The target is (3R)-3-hydroxyacyl-CoA dehydrogenase, from jawed vertebrates.

Target sequence: MAAHLRLRGTLALVTGGGSGIGRAICARFAREGAQVAIADCDEAGAAQTLRGLQAGDHQALRVDVGCAKSVADLVAQIQARFSRPANVCVNCAGITMDEFLLKQTEEAFDAVLRVNLKGTFLVTQAVAKALVASGASGGSIINLGSIVGKVGNLGQVNYSASKAGVEALSKTAAKELARYGIRCNTVLPGFVRSPMTDKVPQKVLDKFAAMVPLGRLGEPEDVAEVCAFLASDDSRYITGASLEVTGGLFI

Starting nanobody, numbered sequentially along the chain: QVQLVESGGGLVQAGGSLRLSCAASRRISDFDAMAWFRQAPGKEREFVAKIYVSGGVTTYGDSVKGRFTISRDNAEYLVYLQMDSLKPEDTAVYYCAARGGLEFGLPLLEYSYWGQGTQVTVSS

All structures and outcomes here are computed, so "better" and "worse" reflect how a model rates the interface, with no experiment behind them.

## Candidate 1: Y52D, G101D, L109D

With Y52D in CDR2 and G101D and L109D in CDR3, the nanobody is predicted to bind much worse. In the starting design, Y52 rests on target M97 and hydrogen bonds to the backbone of target D98. Binder L109 lies against target D98 and F100, and G101 forms backbone hydrogen bonds with target M196 and T197. The variant cannot be placed with confidence, plausibly because it brings new negative charge toward the target's acidic D98 and E99.

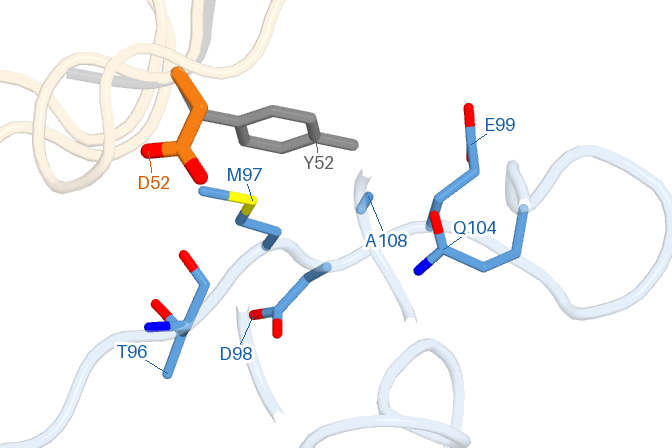
Y52D overlaid on the earlier pose near target M97, D98 and E99, with the old side chain gray, the new one orange and target residues blue. Each close-up shows one of several predicted models, with close polar atoms joined by dashes; the text goes by what most predictions agree on, which may be fewer bonds.

## Candidate 2: S112T, Y113R

The CDR3 edits S112T and Y113R leave predicted binding about the same. S112 sits against target P201, whereas threonine only grazes target K199. Position 113 brushes that lysine before and after, and arginine adds a faint contact with target D198. Neither new side chain finds a firm partner, and the starting design remains the parent sequence.

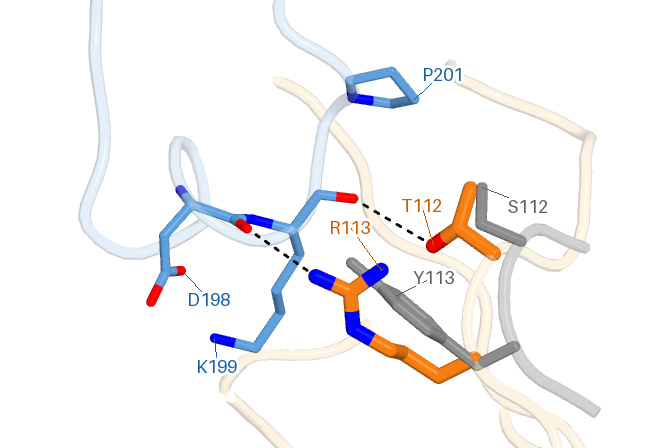
S112T and Y113R beside target D198, K199 and P201.

## Candidate 3: Y52F, L109Y, S112V

Combining Y52F, L109Y and S112V gives a candidate predicted to bind worse. Phenylalanine keeps the ring against target M97 but lacks the hydroxyl, and the hydrogen bond to target D98 disappears. Binder Y109 trades target D98 and F100 for V200 and F208, while V112 stays on target P201. A looser hold around target D98 is a reasonable explanation.

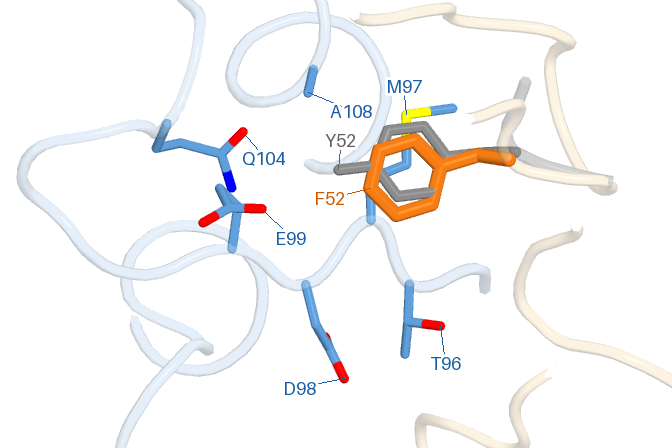
Y52F near target M97, D98 and E99.

## Candidate 4: D32E, S112M

D32E in CDR1 and S112M in CDR3 yield a design predicted to bind better. D32 hardly reaches target T96 and M196. Glutamate, one carbon longer, hydrogen bonds to the backbone of target D98, despite the like charge nearby. Binder M112 settles on hydrophobic target V200, and binder R27 gains a salt bridge with target D42. These gains seem to outweigh a few lost packing contacts, and both edits enter the parent sequence.

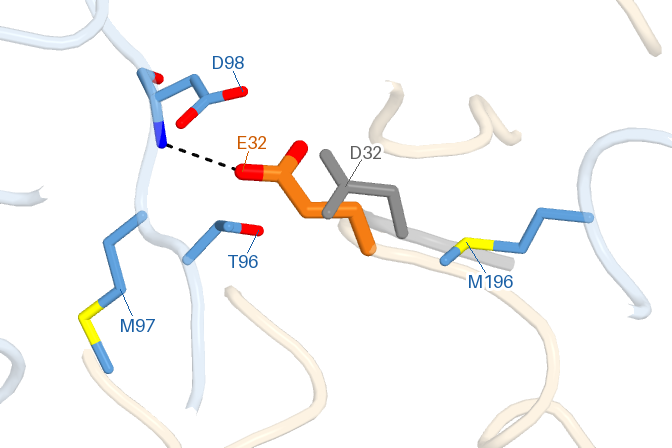
D32E among target T96, M97, D98 and M196.

## Candidate 5: V57F, M112S

This candidate pairs V57F in CDR2 with the reversion M112S and is predicted to bind much worse. V57 fits against target M97, E107 and A108, and the bulkier phenylalanine keeps only the first two. Serine at binder position 112 gives up target V200 and returns to P201. The ring may suit this spot poorly, but its effect cannot be separated from the loss of methionine.

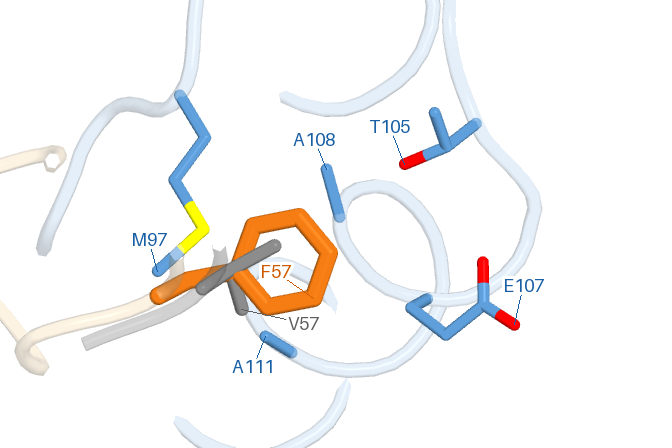
V57F near target M97, E107 and A108.

## Candidate 6: E103L, F104Y

With E103L and F104Y in CDR3, the nanobody is predicted to bind better, and its pose shifts. In the parent sequence, E103 hydrogen bonds to target Y159 and F104 leans on target F191. Now L103 nestles among target F191, R193, T197, F208 and L217, a largely hydrophobic group suited to leucine. Binder Y104 lies along target G20 and V192 through P195, with a backbone hydrogen bond to V192. This broader packing probably explains the gain, and both edits are kept.

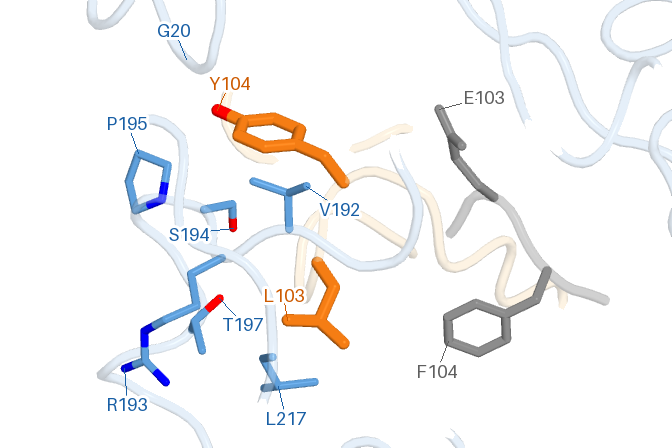
E103L and F104Y near target G20, V192 through P195 and L217, with the old binder overlaid on the new pose.

## Candidate 7: L108A, E110P

Predicted binding is essentially unchanged by L108A and E110P in CDR3. Neither position holds the target consistently in the parent sequence. A108 gains a backbone hydrogen bond to target D98, while P110 still has no partner. Binder L103 and Y104 lose some packing, perhaps offsetting the new bond. The parent sequence stays as it is.

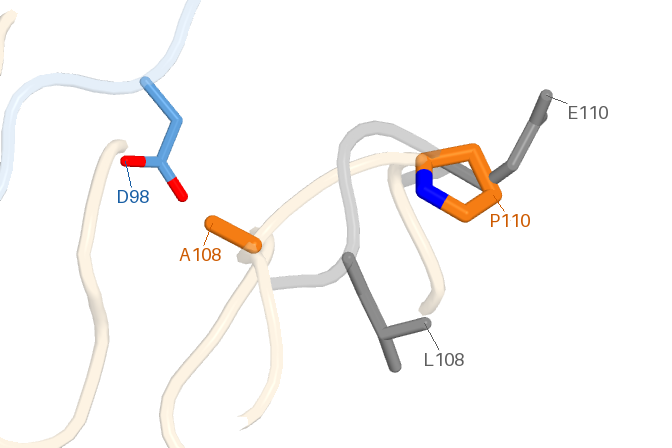
L108A and E110P, with target D98.

## Candidate 8: G55M, P107N, L109R

G55M in CDR2, with P107N and L109R in CDR3, is predicted to bind much worse. Methionine gains packing on target I95 and M97, where glycine makes little contact. However, binder position 107 lets go of target N153 and Q156, and position 109 of target D98 and F100. Arginine forms no lasting salt bridge with the target's acids, which suggests that packing matters more here than opposite charge.

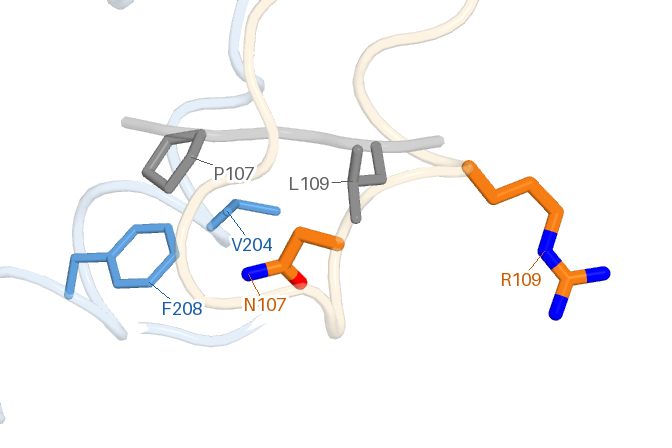
P107N and L109R with target V204 and F208, the old binder overlaid on the new pose.

## Candidate 9: E32H, Y52V

The nanobody carrying E32H and Y52V is predicted to bind much worse. Both original side chains hydrogen bond to the backbone of target D98, and Y52 also covers target M97. No reliable pose emerges for the variant. Histidine removes a charge repulsion, but disturbing two partners of the same target loop probably costs more.

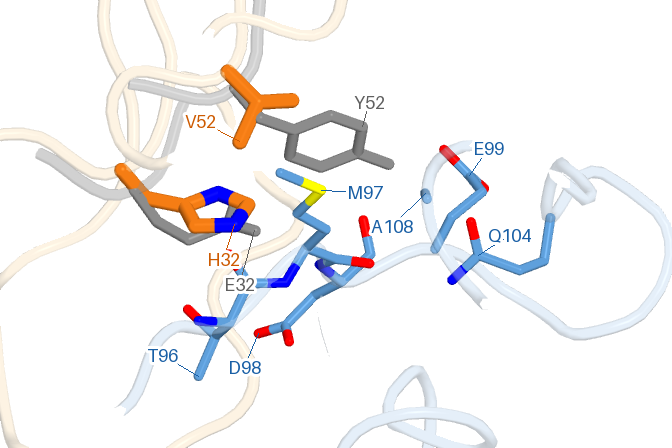
E32H and Y52V around target M97, D98 and E99.

## Candidate 10: K50Y, L102S

K50Y in CDR2 plus L102S in CDR3 is predicted to bind much worse. K50 forms a salt bridge with target E99, which neutral tyrosine merely grazes. L102 packs against target V200 and makes backbone hydrogen bonds to target S194 and T197. In the shifted pose, serine bonds to target D98 instead, and CDR1 leaves target M196. Either edit could be responsible, since each removes an anchor.

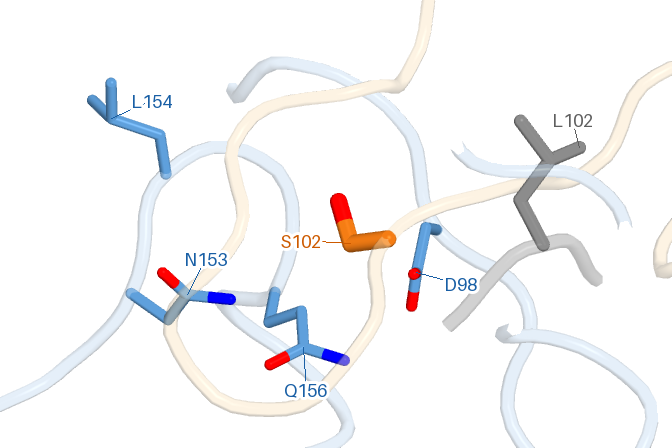
L102S near target D98, N153 and Q156, with the old binder overlaid on the new pose.

## Candidate 11: S54A, L106F

S54A in CDR2 and L106F in CDR3 make no real difference to predicted binding. Alanine meets target I95 just as serine does, so the hydroxyl looks dispensable. L106 touches target F191 and F208, while phenylalanine reaches target V148, N153, F191 and F250. Binder L103 loses some packing, so the larger ring may simply redistribute contact. Neither edit is kept.

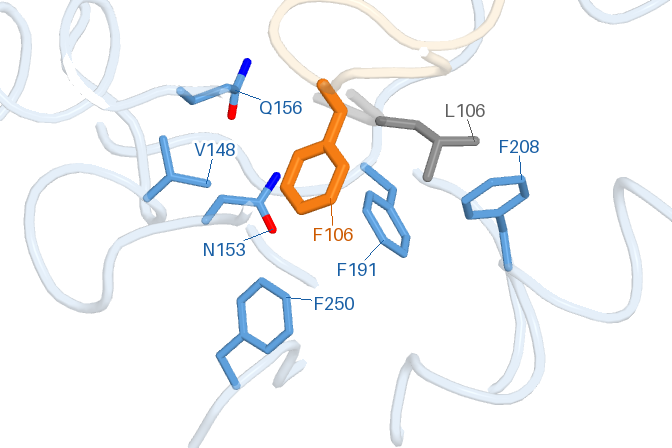
L106F among target V148, N153, F191, F208 and F250.

## Candidate 12: R27Q, F31L

Two CDR1 edits, R27Q and F31L, give a design predicted to bind much worse. Neutral glutamine cannot maintain the salt bridge from R27 to target D42, and leucine only skims target M196, where the F31 ring packs. Binder G101 and L102 also lose their backbone bonds to target S194, hinting that CDR1 helps keep CDR3 seated.

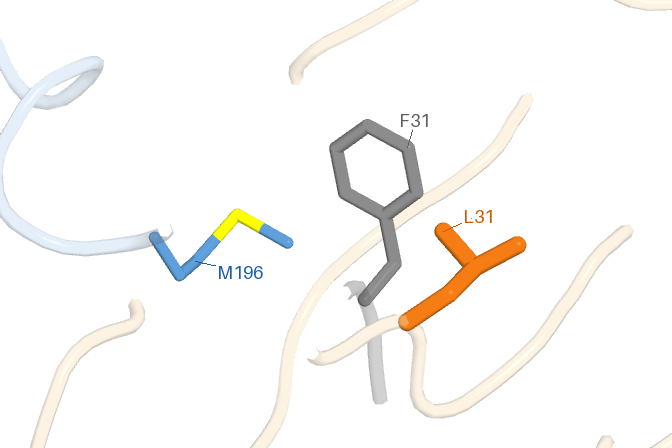
F31L beside target M196.

## Candidate 13: F31V, G105A

With F31V in CDR1 and G105A in CDR3, the candidate is predicted to bind much worse. Valine, like leucine, scarcely reaches target M196. Binder position 105 swaps faint contacts with target G190 and F191 for faint ones with N153 and F208. The pose shifts, and the bonds to target S194 vanish again. The missing ring may be the cause, as may the loss of glycine's flexibility.

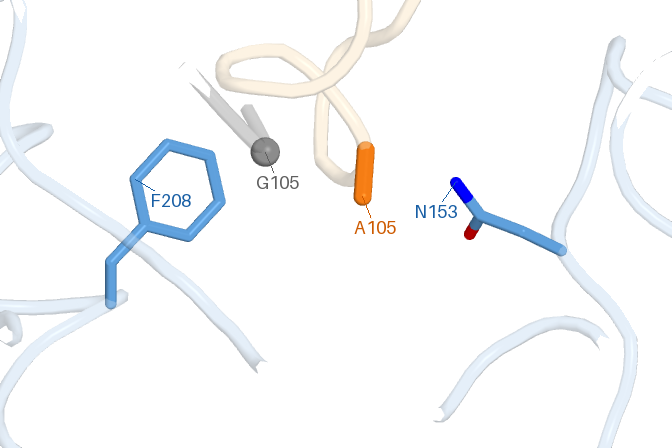
G105A near target N153 and F208, with the old binder overlaid on the new pose.

## Candidate 14: Y52L, R99K

Y52L in CDR2 and R99K in CDR3 produce a nanobody predicted to bind much worse. Binder Y52 and R99 both hydrogen bond to the backbone of target D98, and without them the model finds no dependable pose. Leucine is hydrophobic but cannot donate a side-chain hydrogen bond. Lysine keeps the charge but lacks arginine's reach and multiple donors, so the target loop likely needs more than a rough chemical match.

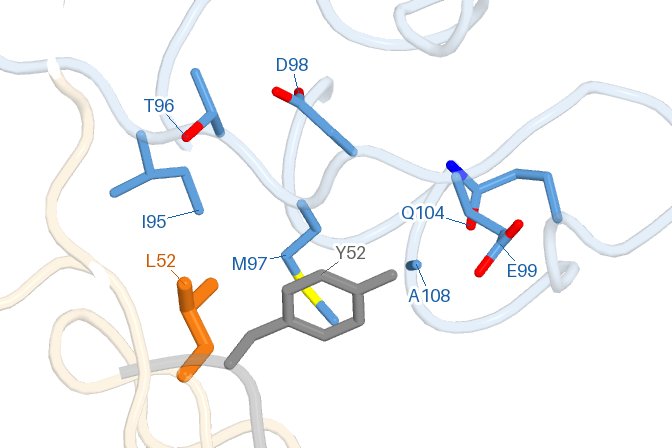
Y52L near target M97, D98 and E99.

## Candidate 15: D30Y, L103R

The pair D30Y and L103R is predicted to bind worse. In CDR1, tyrosine makes less contact with target M196 than aspartate does. In CDR3, arginine abandons the hydrophobic patch around target F191, F208 and L217. It hydrogen bonds to target C92, G94 and Y159, but sits near the positive charge of target K163. The new bonds apparently fail to repay the lost packing and the binder's lost bonds to target S194.

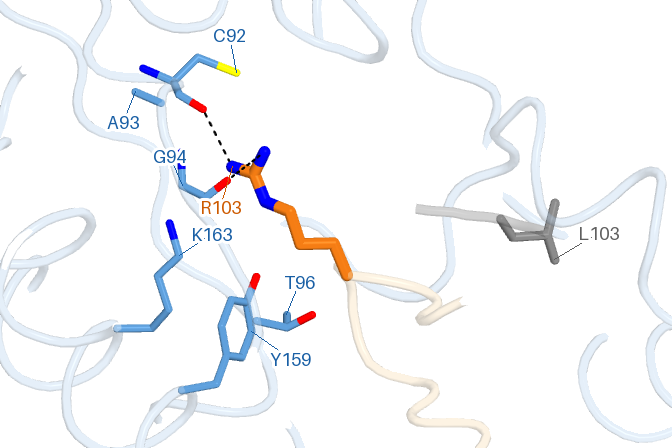
L103R near target C92, G94, Y159 and K163, with the old binder overlaid on the new pose.

## Candidate 16: V53L, G101I, L108A

V53L in CDR2, together with G101I and L108A in CDR3, is predicted to bind better. Binder position 53 has no stable target contact either way, and I101 retains glycine's backbone bond to target S194. A108 again bonds to target D98, binder G105 gains a backbone bond to target N153, and L109 adds contact with target G155.

L108A brought no net gain alongside E110P, so the contacts do not fully explain this result. Isoleucine may help by restricting the loop's shape. All three edits join the parent sequence.

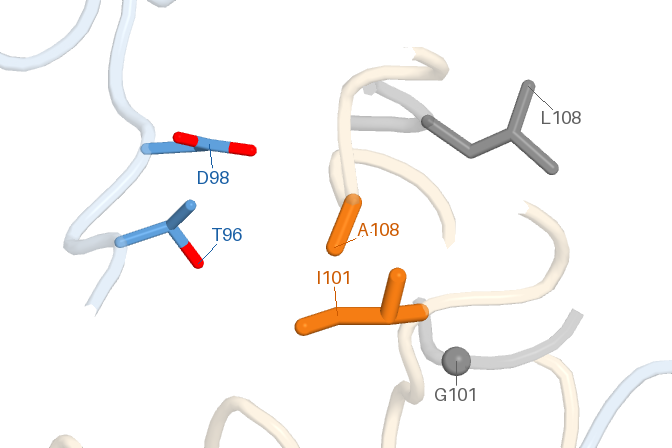
G101I and L108A, with target T96 and D98.

## Candidate 17: R27K, Y104M, G105E

With R27K, Y104M and G105E, the design is predicted to bind much worse. Lysine loses the salt bridge to target D42 despite keeping the charge. Methionine leaves the tyrosine's site along target G20, I21 and V192 through P195, moving to target I95, T96 and Y159. Binder E105 adds hydrogen bonds to target S146 and Y159, but these seem a poor exchange for the two lost anchors.

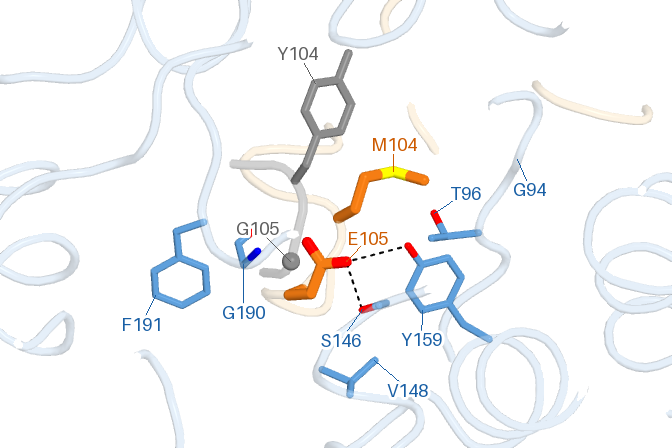
Y104M and G105E among target T96, S146, Y159 and F191.

## What this target wants

Candidate 16 is the best design overall, carrying D32E, V53L, G101I, E103L, F104Y, L108A and S112M. It is predicted to bind much better than the starting nanobody, and its interface is modelled with confidence.

Final sequence: QVQLVESGGGLVQAGGSLRLSCAASRRISDFEAMAWFRQAPGKEREFVAKIYLSGGVTTYGDSVKGRFTISRDNAEYLVYLQMDSLKPEDTAVYYCAARGILLYGLPALEYMYWGQGTQVTVSS

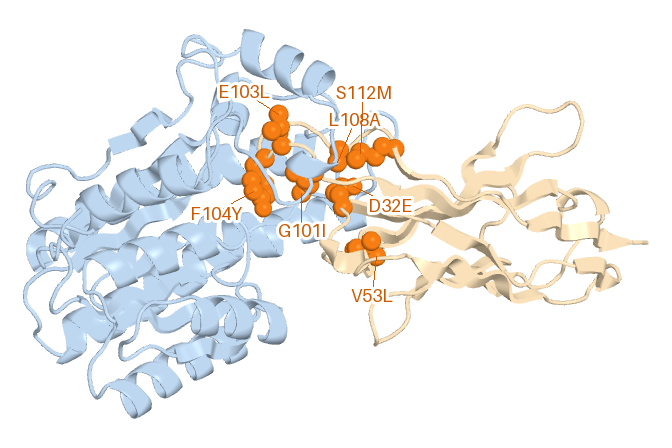
The final complex, with the target pale blue, the binder pale orange and side chains that differ from the start as orange spheres.

The predictions favor a binder that holds two target regions, though edits made in groups leave individual contributions uncertain. At the target loop from M97 to F100, they favor hydrogen bonds to the D98 backbone from binder E32, Y52, R99 and A108. Binder K50 supplies a positive charge for target E99, while V57 and L109 provide nonpolar packing.

Along target F191 to V200 and nearby F208, they favor hydrophobic CDR3 side chains: leucine at binder 102 and 103, tyrosine at 104, and leucine or phenylalanine at 106. Backbone bonds from binder 101 and 102 to target S194 accompany this packing. In CDR1, the preference is for an aromatic F31 against target M196 and arginine at 27 to reach target D42.

The changes to avoid, by these predictions, are replacing binder Y52, shrinking F31, putting charge at 103 or 109, and giving up P107 or the small G105. New polar contacts elsewhere generally do not make up for losing the established anchors.